Target, cytidine deaminase: MAETEPAETASDEELLELARAARTGAYAPYSSFRVGAALGTADGRVFTGANVENASMPAGVCAERVAVPQAIMAGATELMVIAVAGDGDGPCLPCGICRQVLYEFSPALRVLATGVSGATAEFVLEHDLLPNAFGPADLR

Starting nanobody (VHH), numbered sequentially and not by an antibody scheme: QVQLQESGGGLVQAGGSLRLSCVASGRSISRDFVVWFRQAPGKERKFVAAIVGGPTDEAESVKGRFTISRDNAKNTVHLQMNSLKPEDTAVYYCHSLDLTSGRKYWGKGTQVTVSS

Predicted starting complex, target first:
């Protein structure tokens, strides 16, 4: 018998697999490289995304940039962990634009990167992926 | 109140088969991101299989042996487990993610024990 658990944060394993499965929602006809993301928030909710390419490449949207706005619009603004999964064998890291988007809301965000082989790497955004970043405090 | 109820677990010899079911009540899970996880004693919960609409994904350790499927008429997700091995012994949990709200739901689990 299942119970609702609204306050329990998503586990790393849950997020990794949701990110992998989210790749099925990708639109990637140009690269044939799918990326999925699963973003866990402090209130225990999870928001997913997948990359949506565009013939005009600057108009494309990364998996992370699909997931983050959903969380923000839902009022789940305290981002705790994001898992990112690509079609490659090794860990799929966020691109530079996505690192900046994530940094806006959660400099201390844990980032779990994985791929089809199951190898997983963990990073802390402000320490490992975007050190000395420009952020909201710089615009005061 | 949303509830997920797993069934179909039990004791089986290696090489045997079991079919797990996860039945939802209180809301439709037809559009949910549904995942089976398992937890062996003293270990973390591990991914087994997922279904998102039609497409599925399975953990490498169970590919070719386990199949996840959905019966929307019965608000149910199944896990067909074939060629079972002792290392498949675990409590199996149904997890459903509401893609609109971001809310997640867990079942209480069903025990699967595979004897050698």
């Amino acid at each position: 018998m299942a119970e609702t658990e609204p306050a329990e944060t998503a586990s790393d394993e849950e997020l990794l697999e949701l990110a992998r499965a989210a790749r099925t929602g990708a639109y990637a006809p140009y690269s044939s490289f799918r990326v999925g993301a699963a973003l866990g928030t402090a209130d225990g909710r999870v928001f997913t995304g997948a990359n949506v390419e565009n013939a005009s490449m600057p108009a494309g949207v990364c998996a992370e940039r699909v997931a983050v706005p959903q969380a923000i619009m839902a009022g789940a603004t305290e981002l705790m962990v994001i898992a990112v999964a690509g079609d490659g064998d090794g860990p799929c890291l966020p691109c530079g634009i996505c690192r900046q988007v994530l940094y806006e809301f959660s400099p201390a965000l844990r980032v779990l990167a994985t791929g089809v082989s199951g190898a997983t790497a963990e990073f802390v955004l402000e320490h490992d992926l975007l050190p000395n970043a420009f952020g909201p405090a710089d615009l005061r | 109140q949303v509830q997920l109820q797993e069934s179909g677990g039990g004791l089986v010899q290696a090489g045997g088969s079991l079919r797990l079911s996860c039945v939802a009540s209180g809301r439709s899970i037809s559009r949910d991101f549904v995942v089976w996880f398992r937890q062996a004693p003293g270990k973390e919960r591990k991914f087994v299989a997922a279904i998102v609409g039609g497409p599925t994904d399975e953990a490498e350790s169970v590919k070719g042996r386990f199949t996840i499927s959905r019966d929307n008429a019965k608000n149910t997700v199944h896990l067909q487990m074939n060629s079972l091995k002792p290392e498949d012994t675990a409590v199996y949990y149904c997890h459903s993610l509401d893609l609109t709200s971001g809310r997640k739901y867990w079942g209480k689990g069903t025990q699967v024990t595979v004897s050698s």

The site on the target comprised a helix running from Glu13 to Gly25, a strand from Arg45 to Thr48 and the N-terminal loop, with Arg34 and Gln70 nearby. The starting binder met the helix with CDR1, CDR2 and framework residues, while CDR3 lay along the strand and reached the loop. All structures and outcomes here were computed rather than measured, so each verdict reflects a prediction and not an experiment. Each mutant was made from, and compared with, the best design up to that point, called the parent sequence.

His95Lys changed a CDR3 residue that only grazed the target's Glu14 and Leu18. The mutant was a poorer predicted binder and was set aside. It could not be placed on the target with confidence. A lysine near a glutamate might seem attractive, but its long, charged side chain may have been hard to accommodate so close to the hydrophobic Leu18.

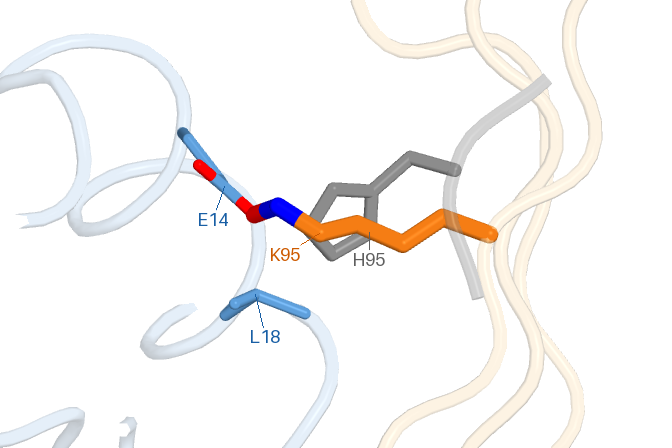
His95Lys beside target Glu14 and Leu18, with the old side chain in gray, the new one in orange and target residues in blue. Each close-up shows one of several predicted models, with close polar atoms joined by dashes; the description keeps to bonds found in a majority of the models.

Gly102Val put a branched side chain on a CDR3 residue whose backbone hydrogen-bonded to the backbone of target Val46. By the model, this mutant was far less likely to bind, and the parent sequence stayed. No reliable pose emerged. Glycine takes little room and adopts backbone angles that other residues resist, and either property could have been needed to pair with the strand.

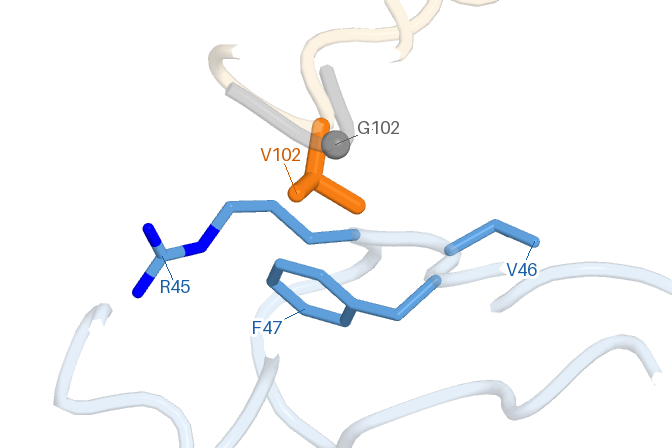
Gly102Val laid onto the parent's pose, with target Arg45, Val46 and Phe47.

His95Ser and Leu99Ser were made together in CDR3, where His95 had brushed target Glu14 and Leu18, and Leu99 had brushed Thr48 and Gln70. Predicted binding was about the same, and neither mutation was kept. Ser95 had no persistent contact, Ser99 lightly touched target Phe47 and Gln70, and binder Lys104 lost its hydrogen bond to the Glu8 backbone. Both original side chains seemed dispensable, which suggested that the trouble with Lys95 lay in what it added and not in the loss of histidine.

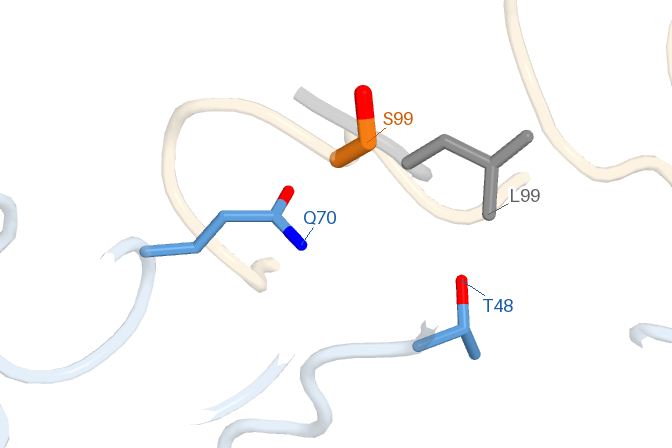
Leu99Ser with target Thr48 and Gln70.

Leu97Val shortened a CDR3 side chain that rested against target Val46. The mutant underperformed in silico and was dropped. Its position on the target was uncertain. Valine is also hydrophobic, but it branches closer to the backbone and probably could not fill the space that leucine occupied.

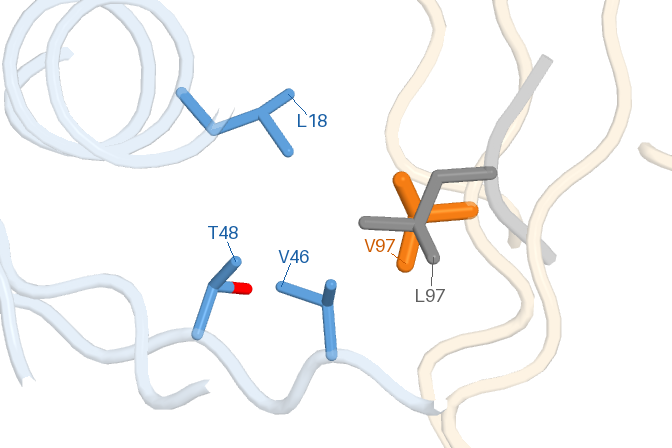
Leu97Val among target Leu18, Val46 and Thr48.

Gly102Arg placed a long, charged side chain at the CDR3 backbone pairing with target Val46. It was predicted to diminish binding sharply and was not retained. The model found no convincing arrangement of the complex. Target Arg45 could have repelled the new charge, but since neutral valine had also fared badly, losing glycine was the simpler explanation.

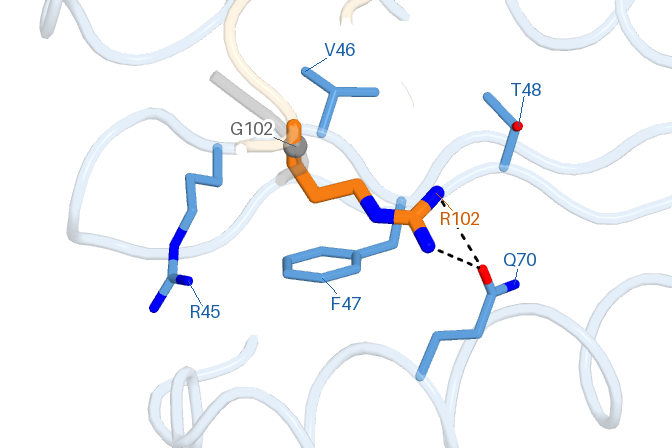
Gly102Arg with target Arg45, Val46, Phe47, Thr48 and Gln70.

Asp57Gln and Tyr105Arg came as a pair. In CDR2, Asp57 had sat near the like-charged target Glu17, and in CDR3, Tyr105 had leaned on target Thr4. The pair was predicted to destabilize the complex, so the parent sequence stood. Gln57 lay against target Thr24 and hydrogen-bonded to its side chain and backbone, while Arg105 found no lasting partner. Removing a repulsion and adding hydrogen bonds was therefore not enough, and the cost could not be assigned to either mutation alone.

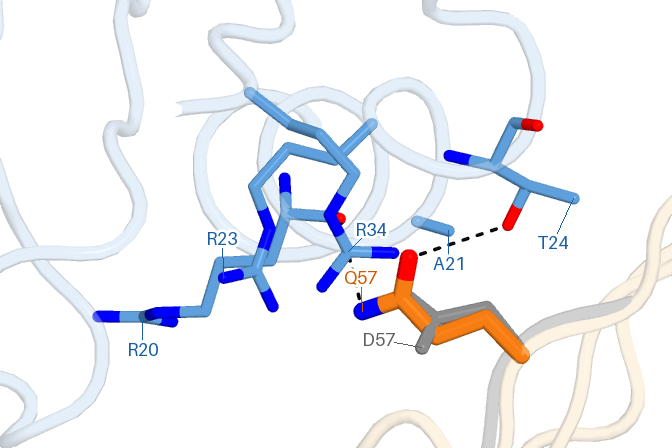
Asp57Gln, with the old binder laid onto the new pose, near target Arg20, Ala21, Arg23, Thr24 and Arg34.

Gly102Ile introduced a bulky hydrophobic residue where glycine had made its main-chain hydrogen bond to target Val46. The result was a much poorer predicted binder, which was discarded. As with valine and arginine, there was no trustworthy pose. That such different side chains had the same effect pointed to a need for glycine's small size or flexibility.

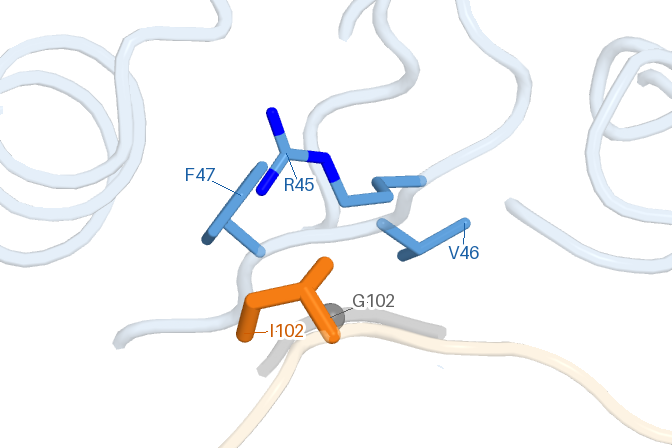
Gly102Ile laid onto the parent's pose, beside target Arg45, Val46 and Phe47.

Ser101Asn and Lys104Arg were combined in CDR3. Ser101 had made glancing contact with target Arg45 and Phe47, while Lys104 had hydrogen-bonded to the Glu8 backbone and lain against Ala10, Glu14 and Val46. This mutant outperformed in silico and became the parent sequence. Asn101 touched the same residues just as lightly. Arg104 kept the contacts with Glu8, Ala10 and Val46, added a hydrogen bond to the target's Gly44 backbone and formed a salt bridge with Glu14. Arginine's broad guanidinium group can serve several acceptors at once, making it the likelier contributor, although the two mutations were not separated.

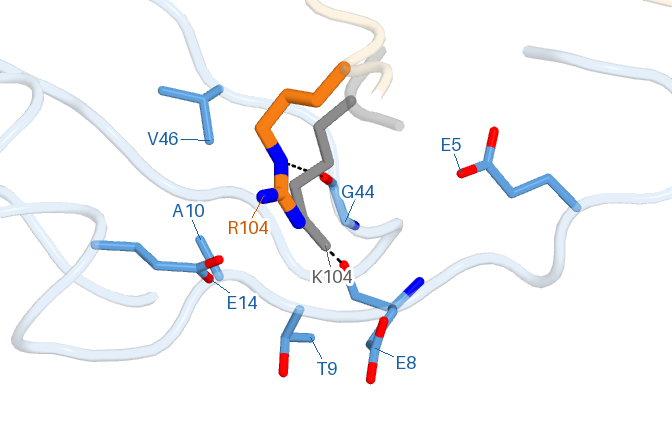
Lys104Arg with target Glu5, Glu8, Thr9, Ala10, Glu14, Gly44 and Val46.

Tyr105Asn removed a CDR3 ring that, in the new parent sequence, rested on target Ala2. The model saw little difference in binding, and tyrosine stayed. Asn105 made no consistent contact, and binder Arg103 came near the like-charged target Arg45. The ring's partner had already shifted from Thr4 to Ala2, suggesting a loose contact with a mobile terminus.

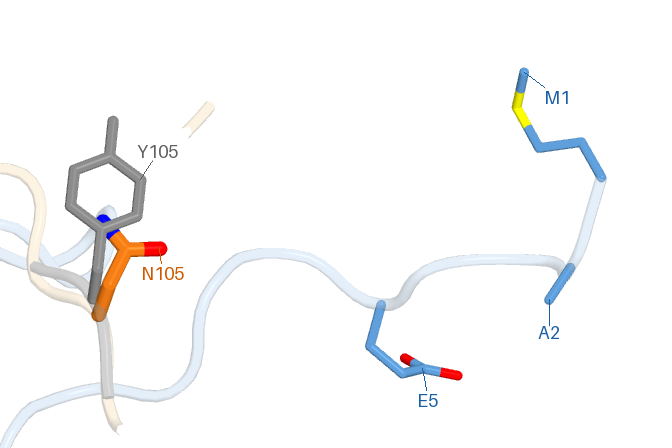
Tyr105Asn near target Met1, Ala2 and Glu5.

Phe33Leu trimmed a CDR1 side chain that sat on Ala21 and Ala22 of the target helix. It was predicted to boost binding and was carried forward. Leu33 only skimmed Ala21, Ala22 and Thr48, but binder Val35 and Ala50 now settled onto Ala21, and binder Lys46 formed a salt bridge with target Glu17. Arg104 lost its hydrogen bond to target Gly44. The ring may have propped the binder away from this flat, alanine-rich surface, so that a smaller residue let its neighbors close in.

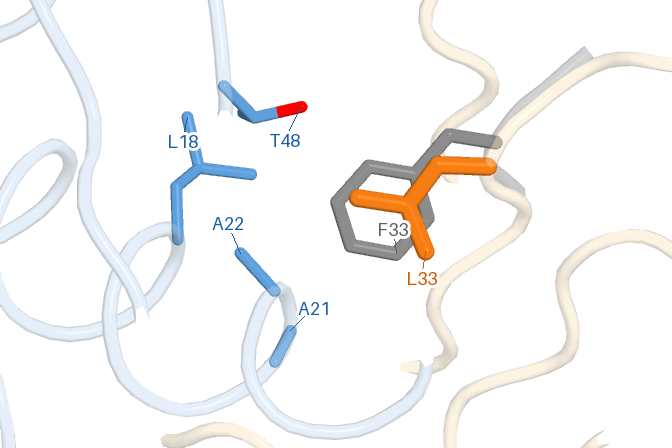
Phe33Leu against target Leu18, Ala21, Ala22 and Thr48.

Asn101Tyr altered a CDR3 residue that by now had a backbone hydrogen bond with target Arg45. The mutant performed about as well in silico and was not adopted. Tyr101 kept that bond, as might be expected of a main-chain contact. Binder Arg104 regained target Gly44 but left Ala7, and the binder's own Arg45 lost a salt bridge with target Glu14. The side chain at 101 appeared to matter little.

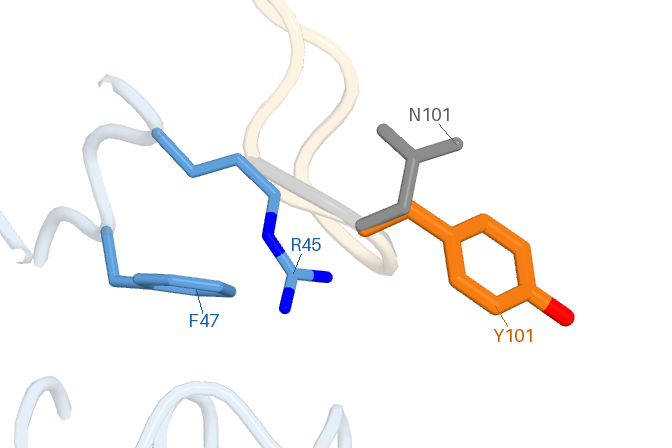
Asn101Tyr beside target Arg45 and Phe47.

Leu99Tyr enlarged a CDR3 residue at the fringe of target Thr48 and Gln70. Predicted binding was essentially unchanged, and leucine remained. The tyrosine touched the same residues just as faintly. Elsewhere, binder Arg45 lost its salt bridge with Glu14, Leu97 came off Thr48 and Arg104 came off Ala10. With serine also tolerated in an earlier pair, position 99 probably lay outside the core of the interface.

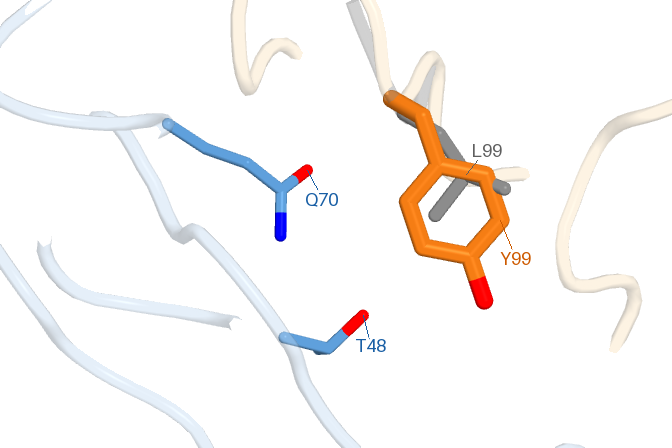
Leu99Tyr with target Thr48 and Gln70.

Leu97Trp brought a large ring to the CDR3 position nestled against target Val46 and Thr48. The mutation was predicted to destabilize the complex severely and was rejected. The model could not settle on a pose. Together with the valine result, this suggested a hydrophobic space of limited size, which valine underfilled and tryptophan crowded.

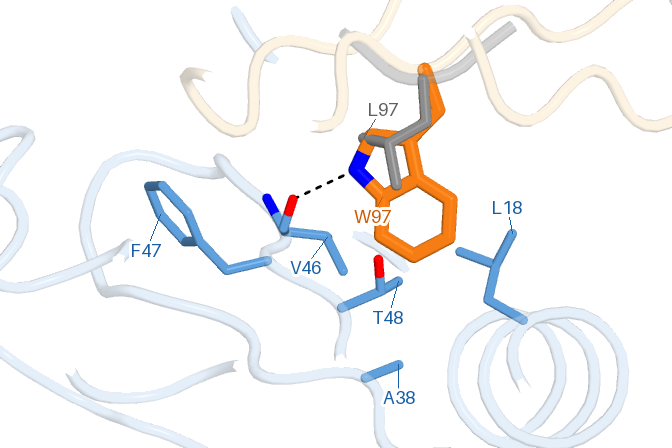
Leu97Trp among target Leu18, Ala38, Val46, Phe47 and Thr48.

Gly26Ile and Leu97Tyr were introduced together. Gly26, in CDR1, had no regular contact with the target, whereas Leu97 lay on Val46 and Thr48. By the model the mutant was much less likely to bind, and neither mutation was kept. Ile26 also stayed clear of the target. Tyr97 hydrogen-bonded to Glu14 and rested on Leu18, giving up the strand contacts. Binder Phe37 lost Leu18, binder Arg45 lost Glu14, and Arg104 lost Ala7 while gaining Gly44. A ring too large for leucine's space would fit the tryptophan result, though an effect of Ile26 on the shape of CDR1 could not be excluded.

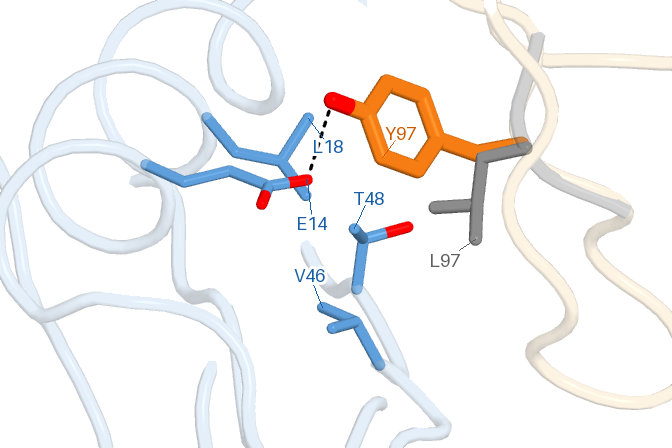
Leu97Tyr with target Glu14, Leu18, Val46 and Thr48.

Val52Gly removed a CDR2 side chain that pressed against target Thr24. This gave a poorer predicted binder, so valine was retained. Gly52 hardly reached Thr24, and the binder's hold on the helix shifted: Val35 left Ala21, Lys46 lost its salt bridge with Glu17 and Phe47 lost its backbone hydrogen bond with the same glutamate. New contacts from Leu33 to target Ala21, Asp57 to Arg23 and Arg104 to Gly44 evidently did not compensate. Valine probably steadied the binder at this end of the helix.

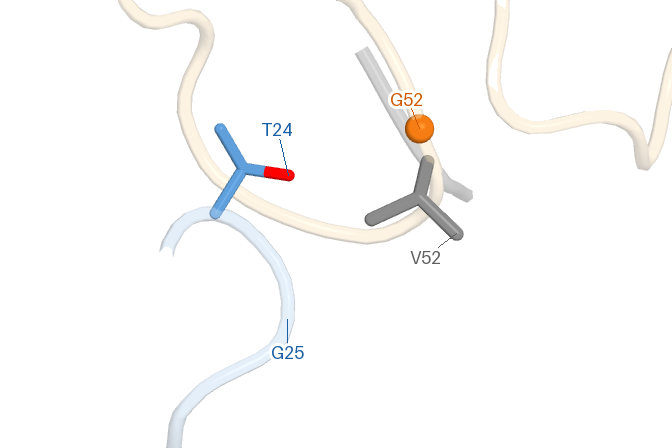
Val52Gly beside target Thr24 and Gly25.

Arg104Leu replaced the CDR3 residue that lay across target Ala7, Ala10 and Val46 and hydrogen-bonded to the Glu8 backbone. The mutant underperformed by a wide margin in silico and went no further. Leu104 made only slight contact with target Leu18, and binder Arg45 lost its salt bridge with Glu14. Leucine lacks both the reach and the hydrogen-bond donors of lysine and arginine, which likely explained its failure to hold this acidic stretch.

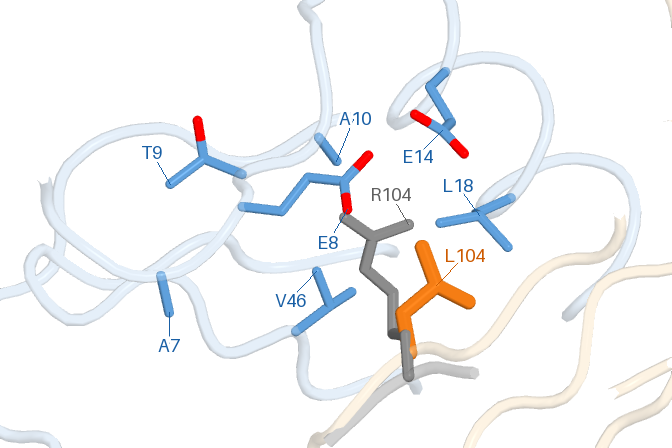
Arg104Leu with target Ala7, Glu8, Thr9, Ala10, Glu14, Leu18 and Val46.

Thr56Gly took the side chain off a CDR2 residue that only brushed target Thr24. The mutant was a better predicted binder and became the parent sequence. Gly56 touched Thr24 just as lightly, but Leu33 now sat firmly on target Ala22 and Thr48, and binder Phe47 on Arg20. Binder Pro55 lost Thr24 and binder Arg45 lost Glu14. The contacts at position 56 did not explain the gain; a more flexible CDR2 may have let the surrounding surface seat better.

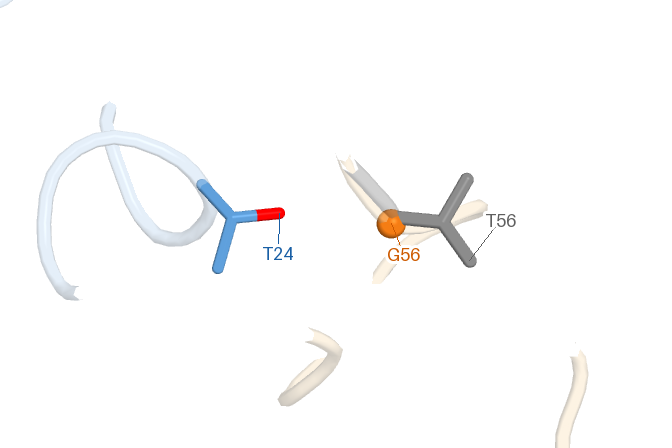
Thr56Gly next to target Thr24.

Tyr105Asn was tried in this new background, where the CDR3 tyrosine lay on target Pro6. Predicted binding was again about level, and the mutation was not taken up. Asn105 had no stable partner. Binder Val2 and Arg104 lost backbone hydrogen bonds with target Thr4 and Ala7, respectively, and Leu33 came off Ala22. These contacts, like the ring itself, seemed to contribute little.

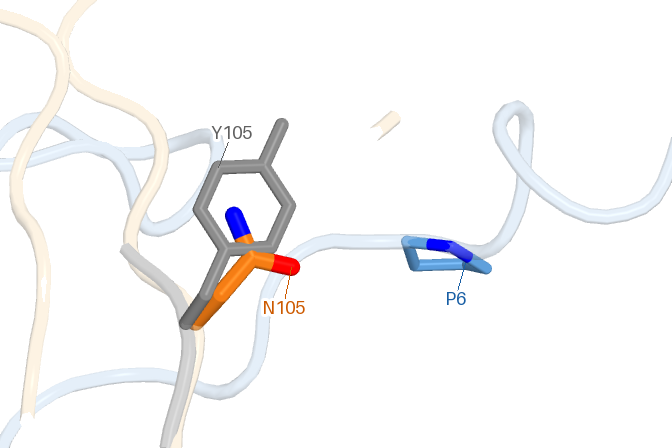
Tyr105Asn beside target Pro6.

The best design overall carried Phe33Leu, Thr56Gly, Ser101Asn and Lys104Arg. It was a far better predicted binder than the starting nanobody, and its interface was modelled with confidence.

Final sequence: QVQLQESGGGLVQAGGSLRLSCVASGRSISRDLVVWFRQAPGKERKFVAAIVGGPGDEAESVKGRFTISRDNAKNTVHLQMNSLKPEDTAVYYCHSLDLTNGRRYWGKGTQVTVSS

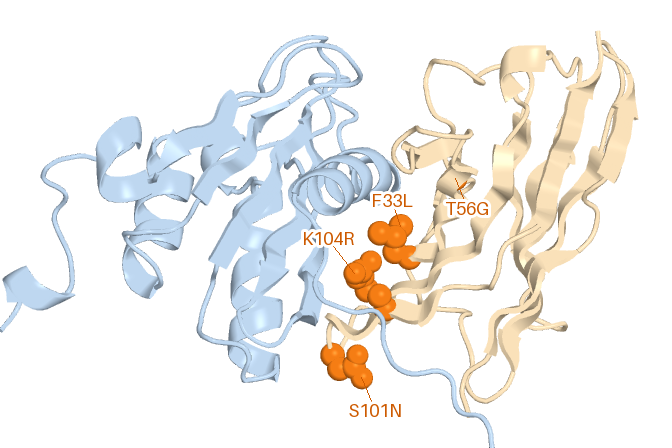
The final complex, with the target in pale blue, the binder in pale orange and the side chains that differ from the start as orange spheres.

The predictions favored a binder anchored by three CDR3 positions: glycine at 102 to pair with the backbone of target Val46, leucine at 97 to fit against Val46 and Thr48, and a long, positive hydrogen-bond donor at 104 to engage Glu8 and Glu14, with arginine there in the best design. Along the target helix, they favored compact hydrophobic side chains, with Leu33, Val35 and Ala50 over Ala21 and Ala22 and Val52 on Thr24, along with glycine at 56. Framework Phe37, Lys46 and Phe47 completed the modelled surface around target Glu17, though they were never varied. Binder positions 99 and 101 tolerated change, as did 105 when given asparagine.

The changes to avoid, by the model, were a side chain at 102, a shorter or aromatic residue at 97, leucine at 104, lysine at 95, loss of the side chain at 52, and Asp57Gln combined with Tyr105Arg. On this target, close fit appeared to count for more than added bulk or extra hydrogen bonds.